The target is 6-carboxy-5,6,7,8-tetrahydropterin synthase, a bacterial enzyme. The site is mostly loops, bordered by strand and helix residues, and offers a mix of hydrophobic side chains, histidines and exposed backbone.

Target sequence: MPIVKLNCIVTFAASHFLTKYKGKCENLHGHNYKLVITIEDTVKENGMAIDFKDIKQIAEDKVLKIVDHRHLNDIIDNPSAENLAVWVWDKLKNDLPLIKLTVFETEDYYCEYEGK

Starting minibinder, 93 residues: GLEKLLKFLEELIEEYKKESEDVAEQLNNYIKFLVEGGFEDKDEKLLESFKSFVKYFLKTEEFKEFEKEHKEDAKKFKKKLKKFVEELEKEFQ

A model of the two together, with the target as the first chain:
């Protein structure tokens, strides 16, 4: 039975307070984050791997309900894109056969995490 | 809801921007987040967001500098924030 990689994309709005050198100009940053959840699964006899709706529901229940429209500082210490990726991995790793998480803070800036 | 909060934040910017451009910029950054984040007018997350924003905002170096240089203005500013939090809380009861 074939092995495939599935990518589920979800988005959420969140902000964080970061202190730049001397605390100027960059204290509050709001983003529309994009989260790409990459899993590995087999194509079953019905021609399908894990249902996309199930991946999305797990992401909604375990991640988005917690972070969406929030200030990430209330949830994650030092909420960089890197630390957010690690946090999301820990929330999903027992529910999905994860191989990668990709967190876009902007279209041009993203972090990939593979669980190591 | 959201419209009242945006109007309140804009009025604070106009009132205090001469005393601290950095404080005004932080308020503007929050306005951008509220607008771009797609908050709904009656979303209970809005109240939580604003209360949390106020908590972190008052700890910033920009606000501490404003408070040091413009003590009475900062006192009035904090009073306005507290009063508006109370007004929002009543909307979500």
């Amino acid at each position: 039975m074939p092995i495939v990689k599935l990518n589920c994309i979800v988005t959420f709005a969140a902000s964080h307070f970061l202190t730049k050198y001397k605390g100027k100009c960059e204290n509050l940053h709001g983003h529309n984050y994009k989260l790409v959840i990459t899993i590995e699964d087999t194509v079953k006899e019905n021609g399908m791997a894990i249902d996309f709706k199930d991946i999305k529901q797990i992401a909604e229940d375990k991640v988005l309900k917690i972070v969406d429209h929030r200030h990430l500082n209330d949830i994650i210490d030092n909420p960089s894109a890197e630390n957010l990726a690690v946090w999301v991995w820990d929330k999903l790793k027992n529910d999905l056969p994860l191989i990668k998480l990709t967190v876009f803070e902007t279209e041009d800036y993203y972090c990939e995490y593979e669980g190591k | 809801g959201l419209e009242k909060l945006l109007k309140f934040l804009e009025e604070l910017i106009e009132e205090y921007k001469k005393e601290s451009e950095d404080v005004a910029e932080q308020l503007n950054n929050y306005i951008k987040f509220l607008v771009e984040g797609g908050f709904e007018d009656k979303d209970e997350k809005l109240l939580e967001s604003f209360k949390s924003f106020v908590k972190y905002f008052l700890k910033t170096e920009e606000f501490k500098e404003f408070e040091k240089e413009h003590k009475e203005d900062a006192k009035k500013f904090k009073k306005k924030l507290k009063k508006f939090v109370e007004e929002l809380e009543k909307e979500f009861q």

Every structure here, and every verdict on binding, is computed rather than measured.

At the start, binder helix 2 lies across target Leu28 and the Ala13–Ser15 strand, while helix 3 meets target Phe17, His71 and Asp74. Each variant edits the best binder so far, called the reference, and is compared with it.

## Variant 1: position 62

When Glu62→Gln is applied, predicted binding strengthens. The helix 4 glutamate only grazes target Gly23, Cys25 and Asn27, whereas glutamine hydrogen-bonds to Asn27, perhaps because an amide can donate as well as accept. This becomes the reference.

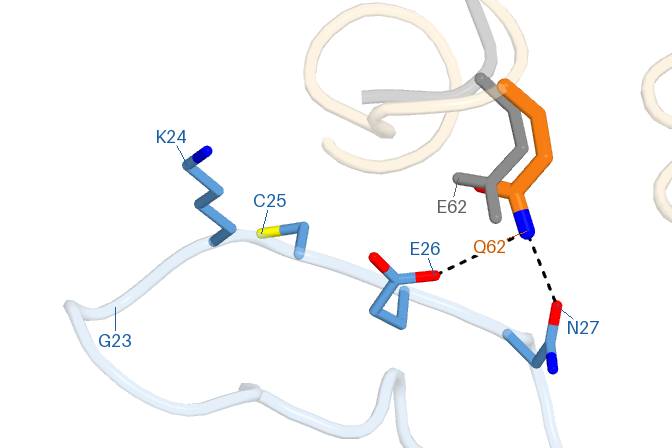
Glu62→Gln beside target Gly23 through Asn27, with the old side chain gray, the new one orange and target residues blue. Only one of the repeated predictions is pictured each time, with dashes for its possible hydrogen bonds; the description keeps to bonds found in a majority of the models.

## Variant 2: positions 39 and 52

Think of Phe39→Ala/Ser52→Gln as a large predicted downgrade. In the reference, loop residue Phe39 rests against target His69, and Ser52 in helix 3 touches target His71 and hydrogen-bonds to Asp74. The variant has no reliable placement, so ring loss and crowding at 52 are only possible explanations.

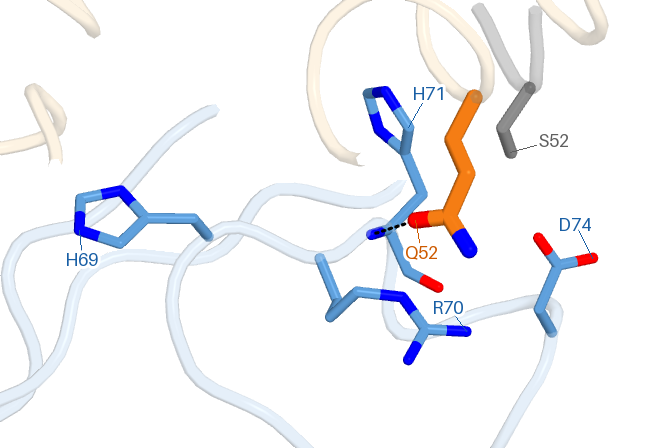
Ser52→Gln with target His69, Arg70, His71 and Asp74.

## Variant 3: positions 29 and 30

With Asn29→Gln/Tyr30→Ala applied, expected binding is sharply reduced. Both original helix 2 residues lean on target Leu28, and the tyrosine also reaches His71. Alanine would remove much of that cover, but no trustworthy complex emerges to check this.

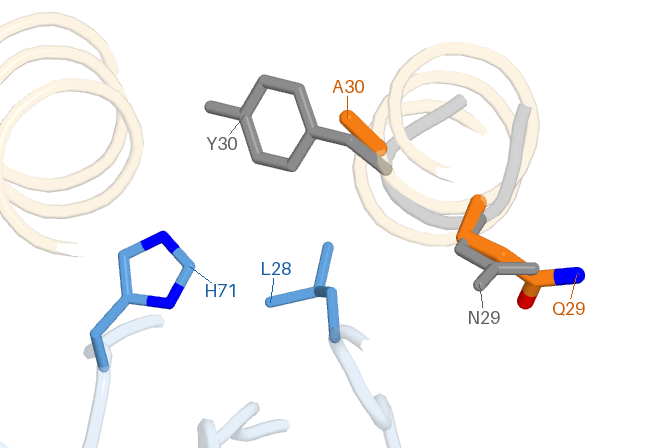
Asn29→Gln/Tyr30→Ala with target Leu28 and His71.

## Variant 4: positions 55 and 56

Lys55→Ser/Tyr56→Pro is predicted to make the design bind far worse. Lys55 forms a salt bridge with target Asp74, while Tyr56 contacts target Phe17, Asn73 and Asp74. Both the charge and the ring go, and proline may distort helix 3. How this variant docks is uncertain.

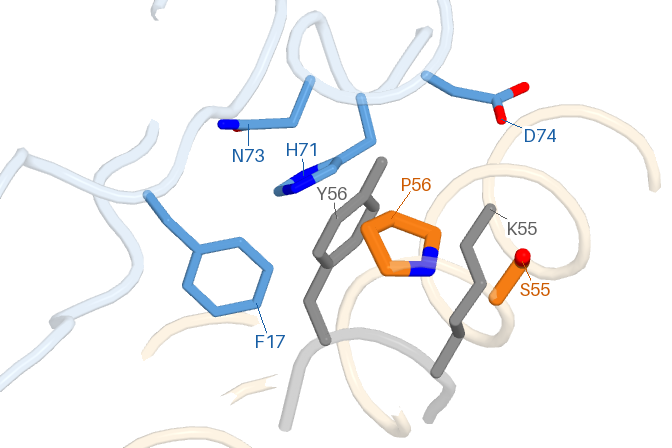
Lys55→Ser/Tyr56→Pro with target Phe17, His71, Asn73 and Asp74.

## Variant 5: positions 39 and 61

When Phe39→Leu/Glu61→Lys is applied, modelled binding weakens greatly. Beforehand, Phe39 meets target His69, and Glu61 in helix 4 touches target Lys24 and pairs backbones with Cys25. Ring loss or repulsion between lysines could be responsible, though there is no dependable structure to inspect.

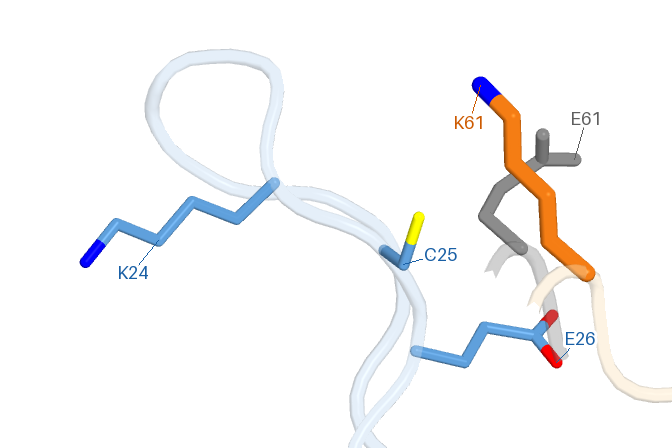
Glu61→Lys with target Lys24, Cys25 and Glu26.

## Variant 6: positions 49 and 60

Think of Ser49→Asn/Thr60→Ile as a predicted upgrade. In helix 3, the longer asparagine trades serine's hydrogen bonding with target His71 for bonds to Ser15 and the backbone of His69 and Arg70. Loop residue Ile60 still touches target Phe17 and Cys25, now with a more hydrophobic surface. Either could help, and both carry forward.

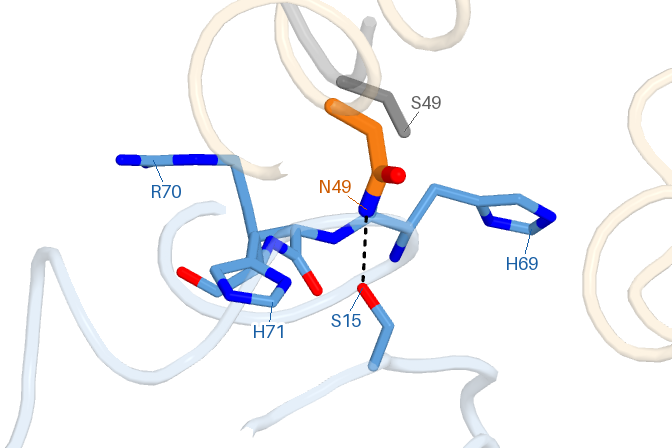
Ser49→Asn with target Ser15, His69, Arg70 and His71.

## Variant 7: positions 36 and 37

With Glu36→Asn/Gly37→Ala applied, computed binding is enhanced. These positions keep hydrogen-bonding through their backbones to target Asn32 and His69, respectively, so local contacts don't explain it. Alanine may steady helix 2, and elsewhere the backbone of binder Glu61 gains a bond to target Glu26. Both edits stay.

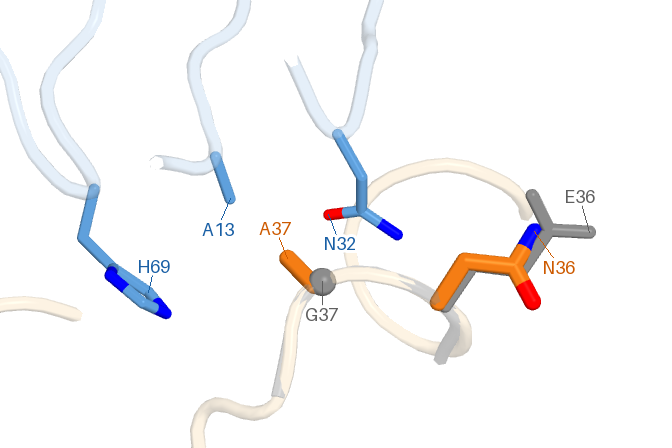
Glu36→Asn/Gly37→Ala with target Ala13, Asn32 and His69.

## Variant 8: position 56

Tyr56→His is expected to make the design bind worse. Histidine still touches target Phe17, His71 and Asn73 and hydrogen-bonds to Asp74. It loses the bond to Asn73's backbone and the packing against Asp74, probably because it lacks tyrosine's reach.

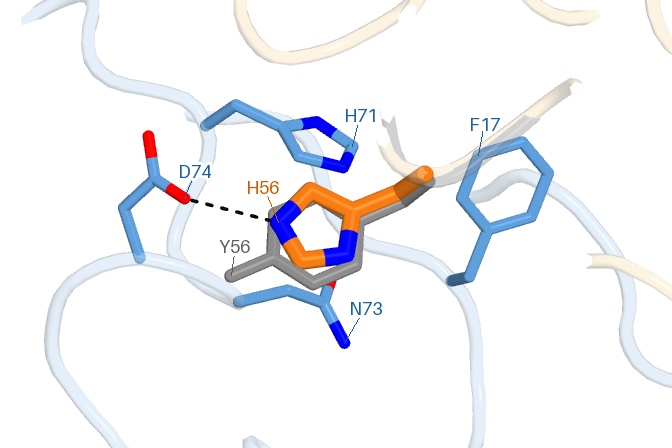
Tyr56→His with target Phe17, His71, Asn73 and Asp74.

## Variant 9: positions 39 and 49

When Phe39→Asn/Asn49→Thr is applied, predicted binding drops steeply. Position 39 lets go of target His69, as does binder Lys45. Thr49 rests against target Arg70 without asparagine's hydrogen bonds, and binder Glu40 approaches the like-charged target Asp68. The edits' effects can't be separated.

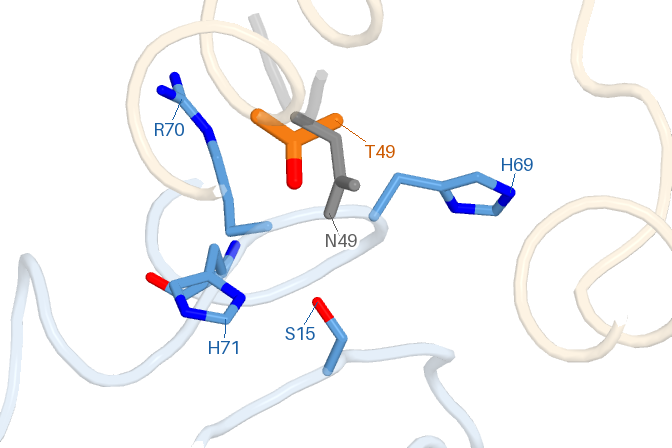
Asn49→Thr with target Ser15, His69, Arg70 and His71.

## Variant 10: positions 26 and 40

Think of Gln26→Asn/Glu40→Gly as roughly neutral for predicted binding. The shorter amide in helix 2 preserves hydrogen bonds to target Asn27 and the Leu28 backbone, and loop position 40 has no lasting contact either way. The reference is unchanged.

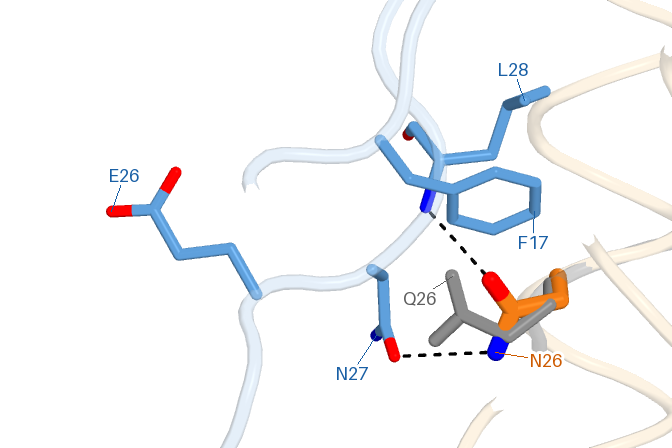
Gln26→Asn with target Phe17, Glu26, Asn27 and Leu28.

## Variant 11: positions 49 and 61

With Asn49→Thr/Glu61→Arg applied, expected binding is greatly reduced. Thr49 bonds to the target backbone at His69 and His71 but loses the bonds to Ser15 and Arg70. Arg61 gains a salt bridge with target Glu26, while binder Gln62 loses its bond to that residue's backbone. The new charge pair apparently cannot offset the losses.

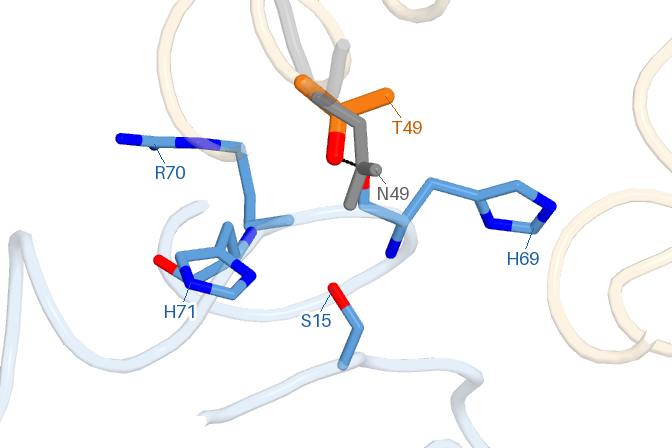
Asn49→Thr beside target Ser15 and His69 through His71.

## Variant 12: positions 26 and 61

Gln26→Asn/Glu61→Asp is predicted to make the design bind better. Asn26 keeps its hydrogen bonds and settles against target Asn27, while binder Glu25 and Asn29 gain bonds to target Asn27 and the Leu28 backbone, respectively. Asn26 earlier belonged to a neutral pair, hinting that Asp61 contributes, yet that residue only brushes target Gly23 through Cys25. Both edits join the reference.

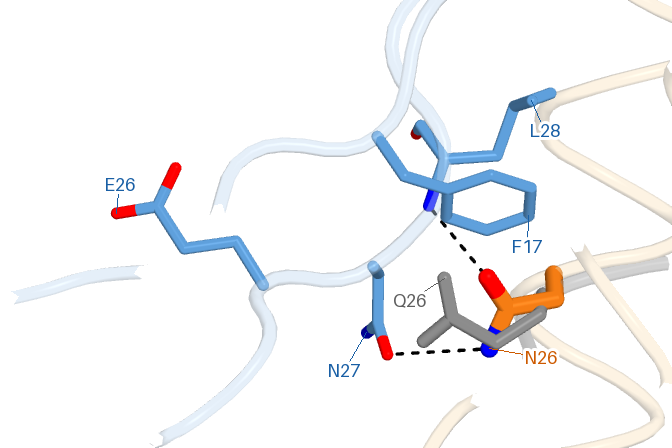
Gln26→Asn beside target Phe17 and Glu26 through Leu28.

## Variant 13: positions 29 and 39

When Asn29→Glu/Phe39→Lys is applied, modelled binding weakens severely. Glutamate still touches target Leu28 but loses the bond to its backbone, plausibly for lack of a side-chain donor. Lys39 also gives up the contact with target His69, so either edit may be responsible.

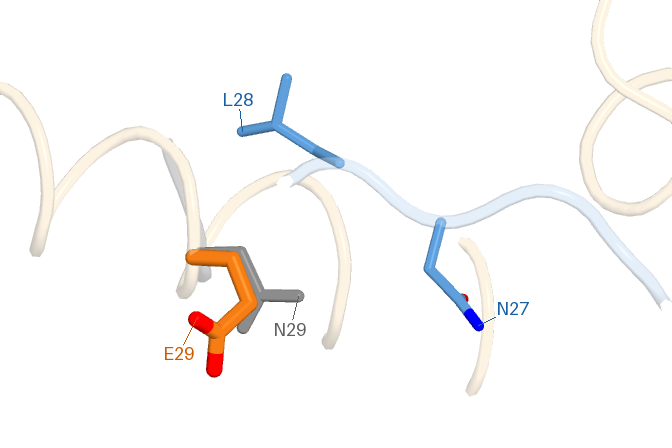
Asn29→Glu with target Asn27 and Leu28.

## Variant 14: position 56

Think of Tyr56→Trp as a predicted downgrade. Like histidine, tryptophan keeps most contacts but loses the bond to the target's Asn73 backbone and the packing against Asp74. With smaller and larger rings both falling short, tyrosine's shape and hydroxyl placement seem to matter.

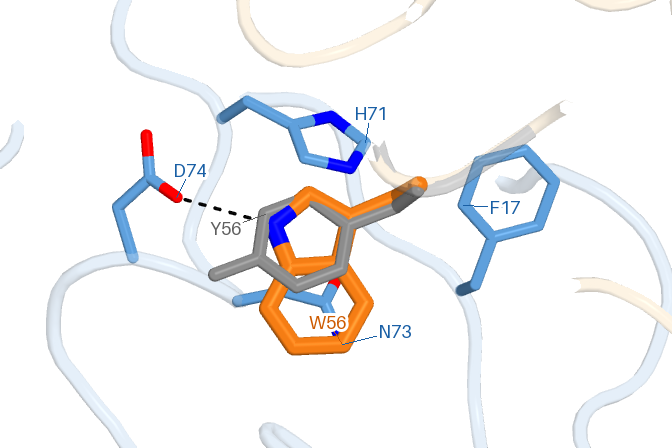
Tyr56→Trp with target Phe17, His71, Asn73 and Asp74.

## Variant 15: positions 33 and 61

With Phe33→Gln/Asp61→Tyr applied, computed binding is much reduced. Phe33 in helix 2 covers target Ala13, Ala14, Ser15 and Gly30, small residues that let a flat ring lie close. Glutamine reaches only Gly30, while Tyr61 meets target Gly23. The lost cover is a likely cause, though it isn't isolated.

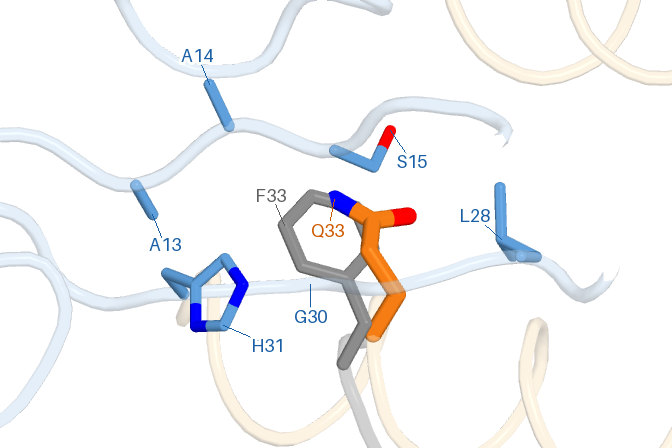
Phe33→Gln with target Ala13 through Ser15, Leu28, Gly30 and His31.

## Variant 16: positions 60 and 62

Ile60→Ser/Gln62→Glu is expected to make the design bind far worse. Isoleucine sits against target Phe17 and Cys25, whereas small, polar serine scarcely reaches Phe17. Glu62 forfeits hydrogen bonds to target Asn27 and the Cys25 backbone, reversing the first edit. Both losses probably count.

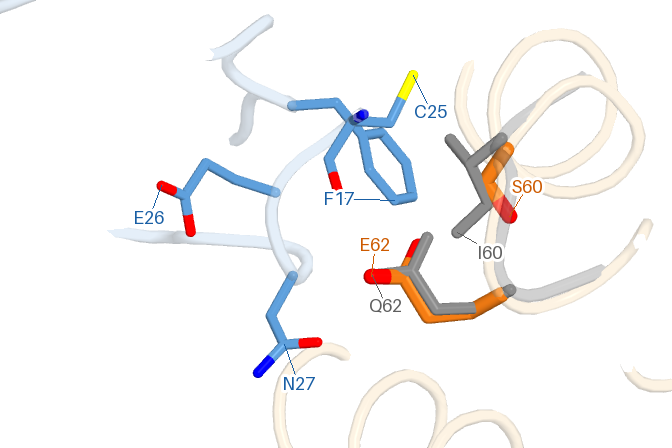
Ile60→Ser/Gln62→Glu with target Phe17, Cys25, Glu26 and Asn27.

## Variant 17: positions 45 and 49

When Lys45→Tyr/Asn49→Gln is applied, predicted binding stays about the same. Tyr45 in helix 3 keeps contact with target His69 but drops lysine's bond to the Asp68 backbone. Gln49 retains bonds to target Ser15 and the Arg70 backbone, and its added packing may balance the lost His69 bond. Neither edit is kept.

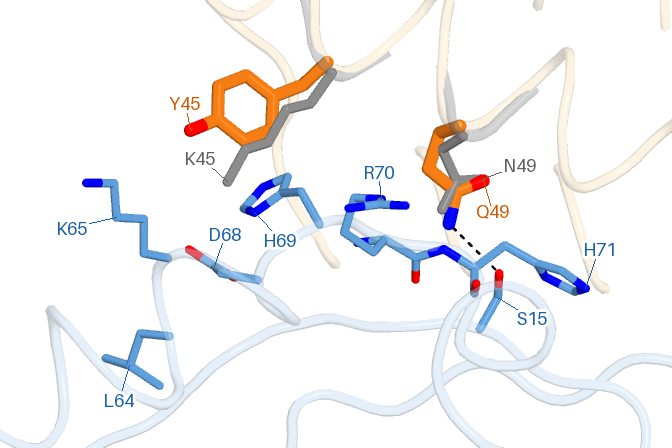
Lys45→Tyr/Asn49→Gln with target Ser15 and Asp68 through His71.

## Variant 18: position 29

Asn29→Thr is predicted to make the design bind worse. Threonine still touches target Leu28 but no longer bonds to its backbone, perhaps because its hydroxyl cannot reach. Binder Glu25 and Gln62 also lose bonds to the same target loop, and Asn29 stays.

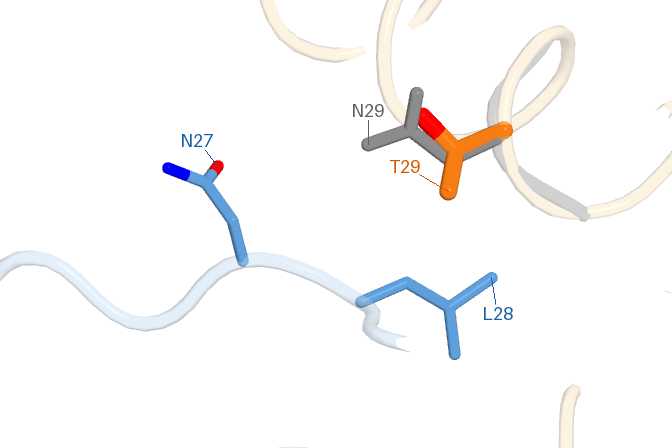
Asn29→Thr with target Asn27 and Leu28.

## What the predictions favor

The best design is variant 12, predicted to bind far better than the start, with a confidently modelled interface. It carries Gln26→Asn/Glu36→Asn/Gly37→Ala/Ser49→Asn/Thr60→Ile/Glu61→Asp/Glu62→Gln.

Final sequence: GLEKLLKFLEELIEEYKKESEDVAENLNNYIKFLVNAGFEDKDEKLLENFKSFVKYFLKIDQFKEFEKEHKEDAKKFKKKLKKFVEELEKEFQ

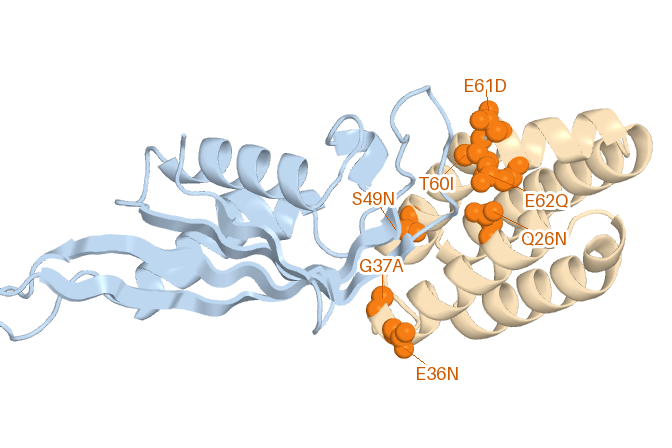
The final complex, with the target pale blue, the binder pale orange and side chains that differ from the start as orange spheres.

The predictions favor hydrophobic cover bordered by hydrogen bonds. On the binder, that means rings at 30 for target Leu28, at 33 for the Ala13–Ser15 strand and at 39 for His69, plus isoleucine at 60 for Phe17 and Cys25, although this evidence comes from paired edits. Binder Phe53 and Phe57, never edited, also cover target Phe17.

Single edits give the clearest preferences: tyrosine at 56, asparagine at 29 and glutamine at 62, all of which reach target backbone. Amides also suit binder positions 26 and 49, while Ser52 and Lys55 supply polar partners for target Asp74.

Avoid histidine or tryptophan at 56, threonine at 29 and glutamate at 62. Proline in helix 3, threonine at 49, a positive charge at 61 and nonaromatic residues at 39 are also suspect, since each appears only in pairs with much weaker predicted binding.